Client: What stands out at this site on the target, UPF0102 protein BZY87_04015 from Chloroflexota?

Consultant: An arginine on a helix, surrounded by nanobody backbone, aliphatic side chains and an aspartate. All structures and outcomes here are computed, with no experiment behind them.

Client: I number each chain sequentially, without an antibody scheme.

Target: MPTPRTKLGDWGEEQAVGFLKEKGYEIVATNYRCKYGEVDIVAMDGEELVFAEVRTRRPGNFGTPEESVSKHKLRRLMATCQDYLQNSGQENKQWWVDLISVRLEKGRSKIPKVERIDHLKHVLQQ

Starting nanobody: QVQLVESGGGLVQAGDSLTLSCAASGRTEYTLVMGWFRQHPGKEREFVASISLVDDSTYYADSVKGRFTISRDDVKNMVYLQMNSLKPEDTAVYYCAASLNPNYPRIEEYYNYWGQGTQVTVSS

The two are predicted to dock like this:
């Protein structure tokens, strides 16, 4: 049986994709990988490109992702975004990095249910 | 904005060693590559060495390979160029540069921020 965390992460990403589609985003890619790292979602908000990182949270999680991001992790994320831009020929396009937090309901059910999705736009300055 | 300040240049004899330093300040967390370029009198600026801040890969021009070593201290936001076995043809103004792009570490046009340069003169 796959670990609940692996399935939960994939499921959380699906919830984030649906959330972005409902807001009118066009999903361009999921789980983009290169030698520097990976980005969960690549989407278009009109003519602007958005790289979205997804965090799925159970009740009782510690800290916030923004406060725990090391310089090393930030550089790998930035390098991955730049790699996508170059390989897709979109180096001159306006782009952003967003954070999508998928918070799960408290409960005893094994089936995850979304309490809310928080969309933090433009979390990195460029 | 990233500001870069070079130091450590000077006049030395052929065969000597010299260490250049580059102090970075400002939004250094977005910098992905740091490099050194040099400009000989009357010539265009050329690539010398660079280091990826993402994976520590290093790159050298053929003319300096084996003699120069680039390194960094991320805590101090410093990048160093150790220059050994200096030759008169190494005489140039040396520039520190920073890039926001990881894929072209040797290409001058991809470097976004530049220092003012420091003179290195190697006499025979």
């Amino acid at each position: 049986m796959p670990t609940p965390r692996t399935k939960l992460g994939d499921w959380g990403e699906e919830q984030a994709v649906g959330f972005l589609k409902e807001k009118g985003y066009e999903i361009v890619a999921t789980n983009y990988r290169c030698k520097y790292g990976e980005v969960d979602i690549v989407a278009m908000d009109g003519e602007e490109l958005v790289f979205a990182e997804v965090r799925t949270r159970r009740p009782g999680n510690f800290g916030t992702p923004e406060e725990s991001v090391s310089k090393h992790k930030l550089r790998r994320l930035m390098a991955t975004c730049q790699d996508y831009l170059q390989n897709s020929g979109q180096e001159n396009k306006q782009w952003w990095v967003d954070l999508i937090s998928v918070r799960l309901e408290k409960g005893r059910s094994k089936i995850p249910k979304v309490e809310r999705i928080d969309h933090l736009k433009h979390v990195l300055q460029q | 904005q990233v500001q870069l300040v070079e130091s450590g240049g000077g006049l030395v004899q052929a065969g000597d060693s010299l260490t250049l330093s580059c102090a970075a300040s400002g939004r250094t967390e977005y910098t992905l590559v740091m490099g050194w370029f040099r400009q000989h009198p009357g010539k265009e600026r050329e690539f010398v060495a660079s280091i990826s801040l993402v994976d520590d890969s290093t790159y050298y021009a053929d003319s300096v390979k084996g003699r120069f070593t680039i390194s960094r201290d991320d805590v101090k936001n410093m990048v160093y160029l150790q220059m050994n076995s200096l030759k008169p043809e190494d005489t140039a103004v040396y520039y520190c540069a920073a890039s926001l792009n990881p894929n072209y570490p040797r290409i001058e046009e991809y470097y976004n921020y530049w220092g003012q340069g420091t003179q290195v003169t190697v006499s025979s």

The first round changes the binder's Tyr30 to Lys, in CDR1. What happens?

Consultant: Predicted affinity decreases sharply. Tyr30 rests against target Leu74 and Gln125 and hydrogen-bonds to the Gln125 backbone. With lysine, no reliable binding mode emerges, perhaps because a flexible, charged chain replaces the ring poorly beside leucine.

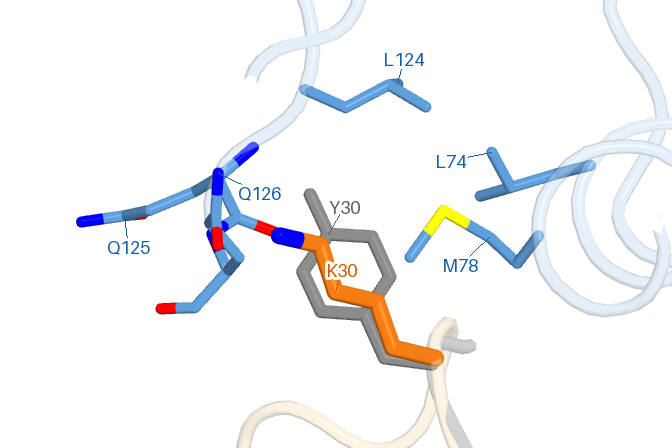
Tyr30 to Lys overlaid on the parent's pose near Leu74 and Gln125, with the old side chain gray, the new one orange and target residues blue. Each close-up shows one of several predicted models, with close polar atoms joined by dashes; a bond that most other predictions lack is treated as absent in the text.

Client: What about Pro102 to Val, Asn103 to Leu and Glu108 to Pro, in CDR3?

Consultant: The combination is predicted to be advantageous and becomes the parent. Val102 keeps proline's packing on target Tyr36, Ala79 and Gln82 and adds a backbone hydrogen bond to Gln82, plausibly because valine has the amide hydrogen that proline lacks. Leu103 still lies against target Gln86 but gives up asparagine's hydrogen bonds to it and Tyr36. Position 108 has no lasting contact either way, and binder Leu32 loses touch with Ala79. No single substitution can take the credit.

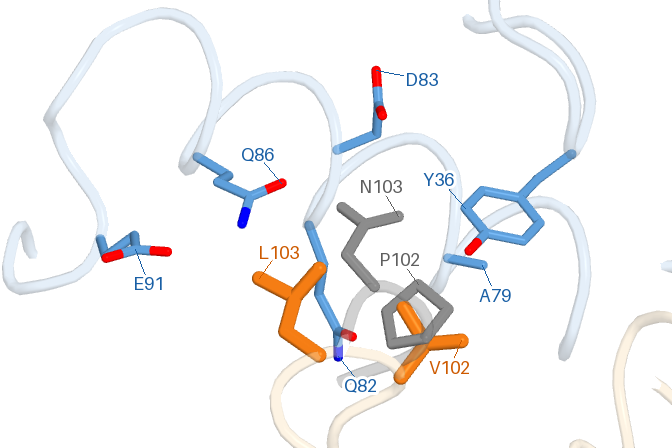
Pro102 to Val and Asn103 to Leu beside target Tyr36, Ala79, Gln82 and Gln86.

Client: And Leu32 to Ile in CDR1, with Leu53 to Val and Val54 to Leu in CDR2?

Consultant: They are predicted to be severely damaging, leaving the complex without a dependable pose. All three parent residues pack around that central target arginine, Arg75. Leu32 also reaches Met78, and Val54 meets Tyr36, Arg76 and Ala79. The replacements remain hydrophobic, so shape may be the problem.

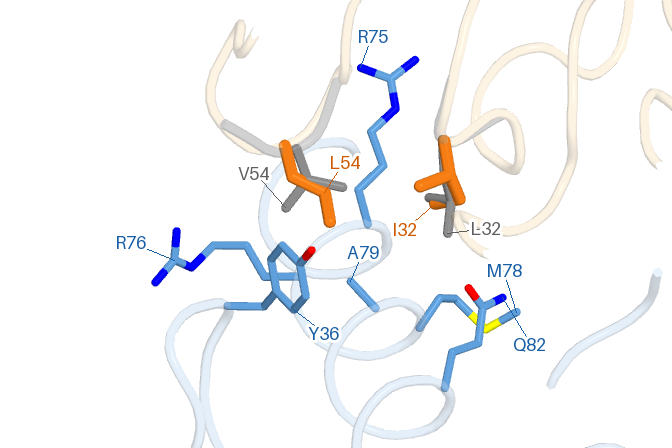
Val54 to Leu and Leu32 to Ile overlaid on the parent's pose near target Tyr36, Arg75 and Met78.

Client: How does Thr31 to Val fare in CDR1?

Consultant: It is predicted to be tolerated, with no real gain, so the parent stays. Both residues hydrogen-bond to target Arg75 through their backbone, which suggests the hydroxyl is dispensable. A contact between binder Tyr30 and target Leu124 disappears.

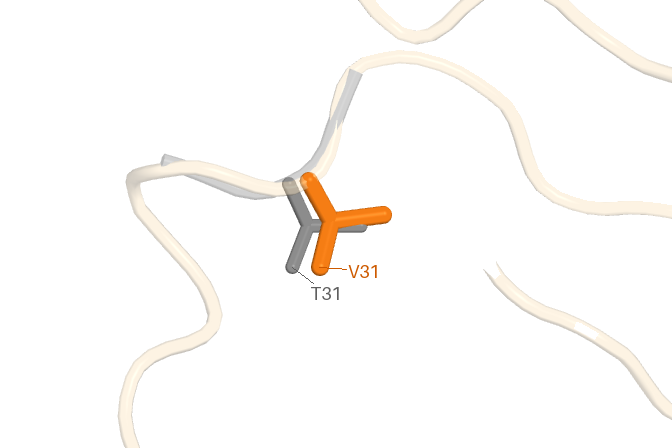
Thr31 to Val, with no target residue close enough to draw.

Client: What does Val54 to Phe do?

Consultant: Predicted affinity decreases steeply, and the model finds no convincing placement. Valine nestles among target Tyr36, Arg75, Arg76 and Ala79, a space probably too tight for a phenyl ring.

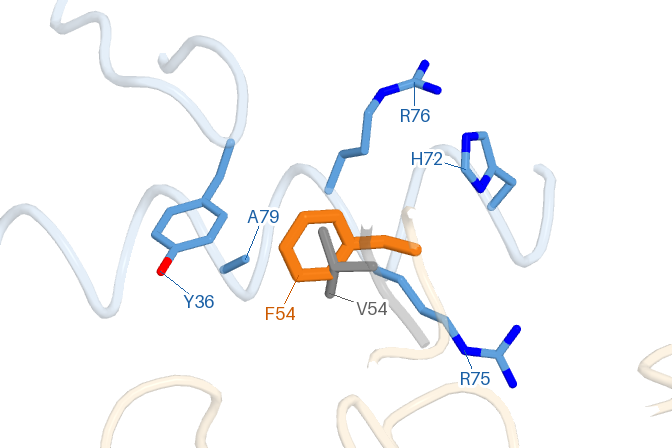
Val54 to Phe among target Tyr36, Arg75, Arg76 and Ala79.

Client: And Val102 to His?

Consultant: That is predicted to be highly damaging. Valine lies against target Tyr36, Ala79 and Gln82, whereas the histidine variant has no trustworthy pose. A larger, polar ring may fit badly over the small alanine.

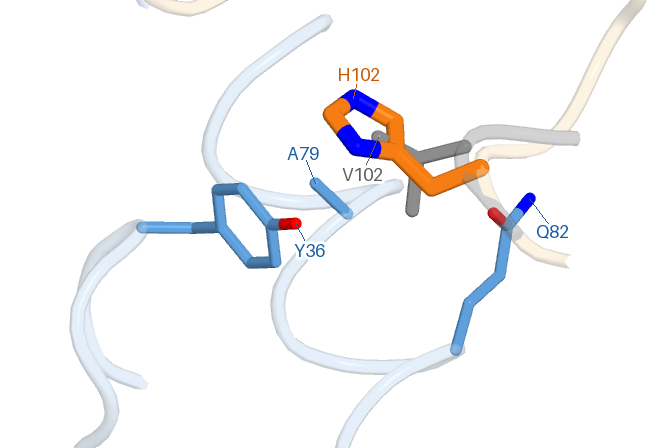
Val102 to His overlaid on the parent's pose beside target Tyr36, Ala79 and Gln82.

Client: Suppose we combine Leu32 to Phe, Leu53 to Lys and Val54 to Pro?

Consultant: Predicted affinity decreases greatly, with no credible arrangement of the complex. The aliphatic cluster around target Arg75 acquires a bulky ring, a positive charge and a backbone constraint. Any of these could be responsible.

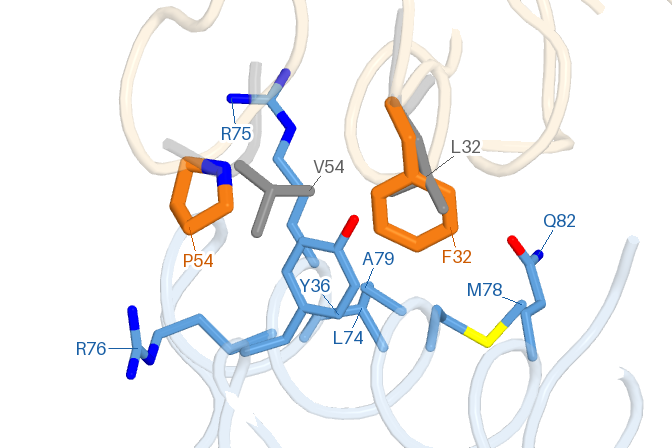
Val54 to Pro and Leu32 to Phe overlaid on the parent's pose near target Arg75, Met78 and Ala79.

Client: What about Leu53 to Val, with Leu100 to Val and Tyr104 to Asn in CDR3?

Consultant: The set is predicted to be very damaging. In the parent, Leu53 touches target Arg75, the Leu100 backbone hydrogen-bonds to Gln82, and Tyr104 leans on and hydrogen-bonds to Glu91. The variant's pose is too uncertain to show which shorter side chain matters.

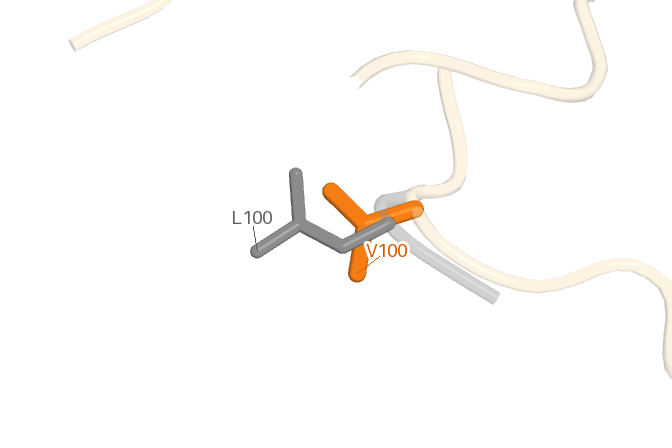
Leu100 to Val, with no target residue near enough to show.

Client: How about Tyr110 to Lys, also in CDR3?

Consultant: Predicted affinity increases markedly, and this becomes the parent. Neither residue holds a contact with the target, and binder Tyr30 loses its touch on target Leu124, so contacts don't explain the gain. An effect on loop conformation is conceivable.

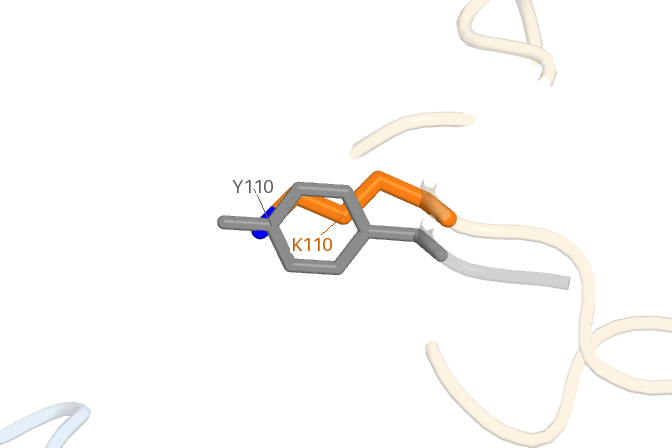
Tyr110 to Lys, with no target residue within drawing range.

Client: What comes of Leu53 to Ile, Val102 to Gln and Leu103 to Val?

Consultant: Together they are predicted to be strongly damaging. Yet Ile53 still meets target Arg75, Val103 keeps leucine's packing on Gln82 and Gln86, and Gln102 retains valine's contacts while adding a hydrogen bond to Tyr36. Binder Leu32 also regains Ala79. However, in the binder's framework, Asp74 loses its salt bridge to Arg75, and Arg72 is no longer near that like charge. The lost bridge may outweigh the gains, though no substitution is isolated.

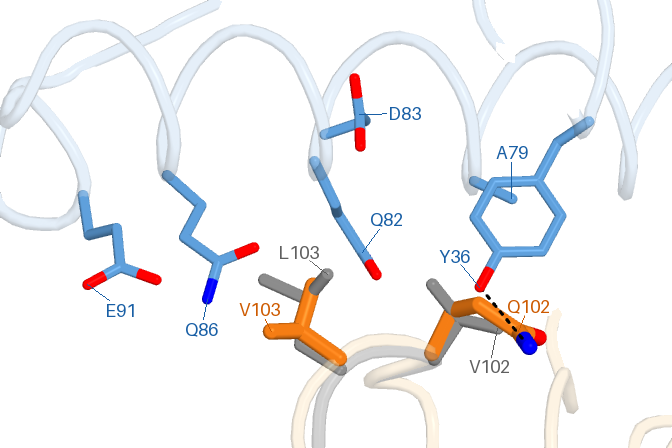
Val102 to Gln and Leu103 to Val near target Tyr36, Ala79, Gln82 and Gln86.

Client: And Leu32 to Gly?

Consultant: Predicted affinity decreases substantially. Leucine packs against target Arg75 and Met78, and glycine has no side chain to reach either. Binder Tyr30 picks up target Leu124, but that apparently cannot replace the hydrophobic cover.

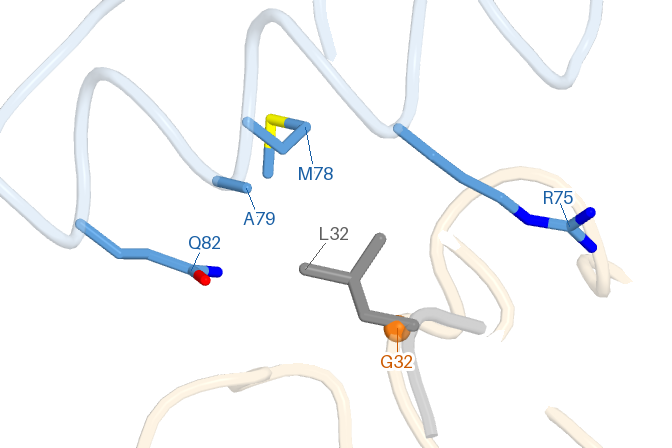
Leu32 to Gly beside target Arg75 and Met78.

Client: What does Tyr104 to Asn do alone?

Consultant: It is predicted to be damaging. Tyrosine hydrogen-bonds to Glu91 in a target loop, while asparagine makes no lasting contact. Its amide can donate hydrogen bonds but probably falls short of the carboxylate.

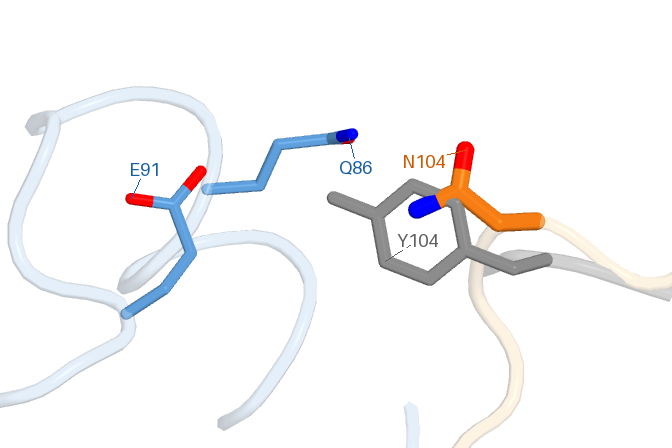
Tyr104 to Asn near target Gln86 and Glu91.

Client: What about Thr28 to Ser and Tyr30 to Arg in CDR1, plus Tyr104 to Thr?

Consultant: Predicted affinity decreases heavily. Ser28 only grazes target Arg75, where threonine has a backbone hydrogen bond. Arg30 keeps tyrosine's contacts with Gln125 but trades Leu74 for Leu124, and Thr104 loses Glu91. The blame cannot be divided, although both lysine and arginine results fit a preference for tyrosine beside Leu74.

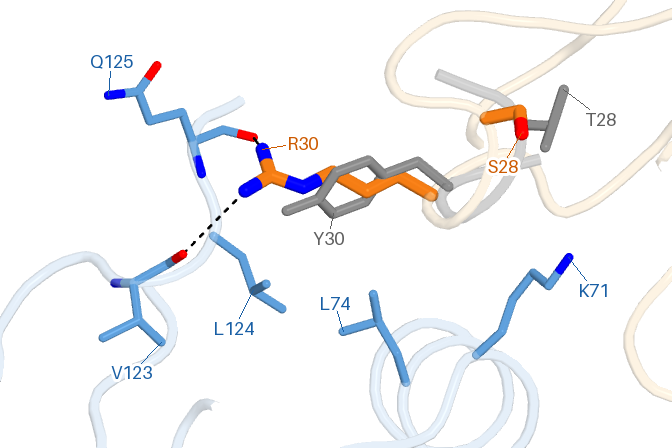
Tyr30 to Arg and Thr28 to Ser near target Lys71, Leu74, Leu124 and Gln125.

Client: And Tyr104 to Gly?

Consultant: This is predicted to be damaging. The hydrogen bond to target Glu91 goes, with nothing in its place. As with asparagine and threonine, insufficient reach is a likely reason.

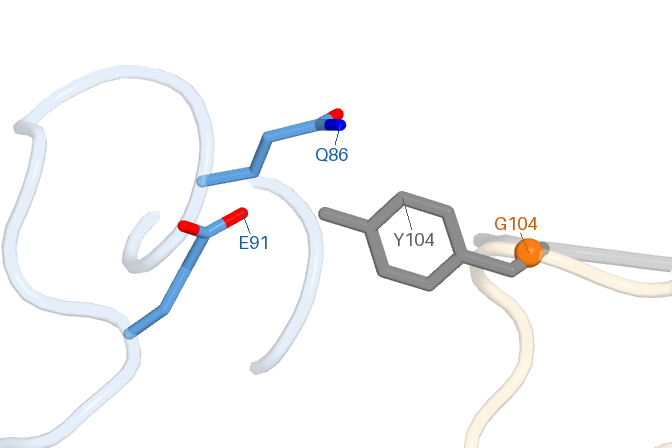
Tyr104 to Gly near target Gln86 and Glu91.

Client: What happens with Leu103 to Asn?

Consultant: Predicted affinity is essentially unchanged, and the parent stays. Leucine packs on target Gln82 and Gln86. Asparagine keeps Gln86 and hydrogen-bonds to the Gln82 backbone, while binder Tyr30 gains target Leu124. Polar and nonpolar contacts seem interchangeable here, so leucine may not be what drives the gain in round two.

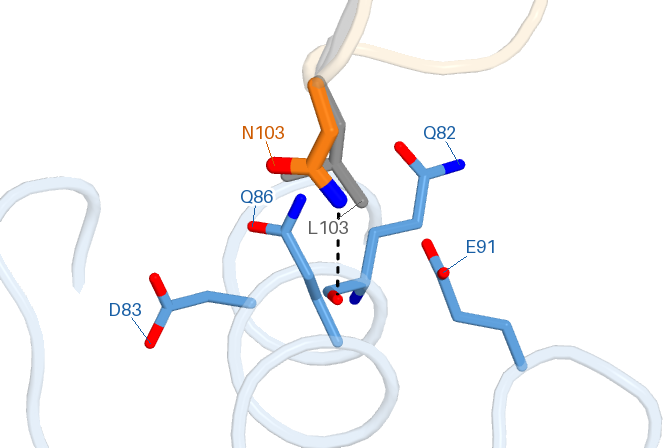
Leu103 to Asn beside target Gln82 and Gln86.

Client: Which design is best overall?

Consultant: The one carrying Pro102 to Val, Asn103 to Leu, Glu108 to Pro and Tyr110 to Lys. Its interface is confidently modelled, and its predicted affinity is far above the starting design's.

Final nanobody: QVQLVESGGGLVQAGDSLTLSCAASGRTEYTLVMGWFRQHPGKEREFVASISLVDDSTYYADSVKGRFTISRDDVKNMVYLQMNSLKPEDTAVYYCAASLNVLYPRIPEKYNYWGQGTQVTVSS

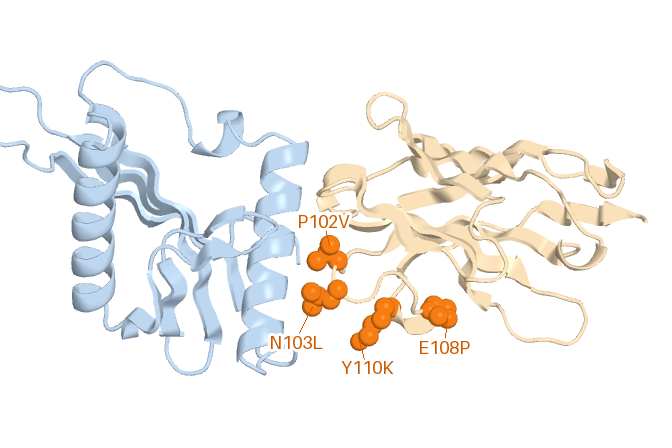
The final complex, with the target pale blue, the binder pale orange and side chains differing from the start as orange spheres.

Client: So what does this target want from a binder?

Consultant: The predictions favor enclosing target Arg75 with backbone hydrogen bonds from binder positions 28 and 31, aliphatic packing from Leu32, Leu53 and Val54, and a salt bridge from Asp74, which also pairs with target Lys71. They favor binder Tyr30 against Leu74 and Gln125, a compact Val102 against Tyr36 and Ala79, backbone bonds from positions 100 and 102 to Gln82, and Tyr104 reaching Glu91. Lys110 is favored for reasons the contacts leave open. Position 31 accepts threonine or valine, and 103 leucine or asparagine.

The predictions argue against lysine at 30, glycine at 32, aromatic rings at 54 or 102, and short side chains at 104. Reshaping several residues around Arg75 at once is also disfavored, even when all remain hydrophobic.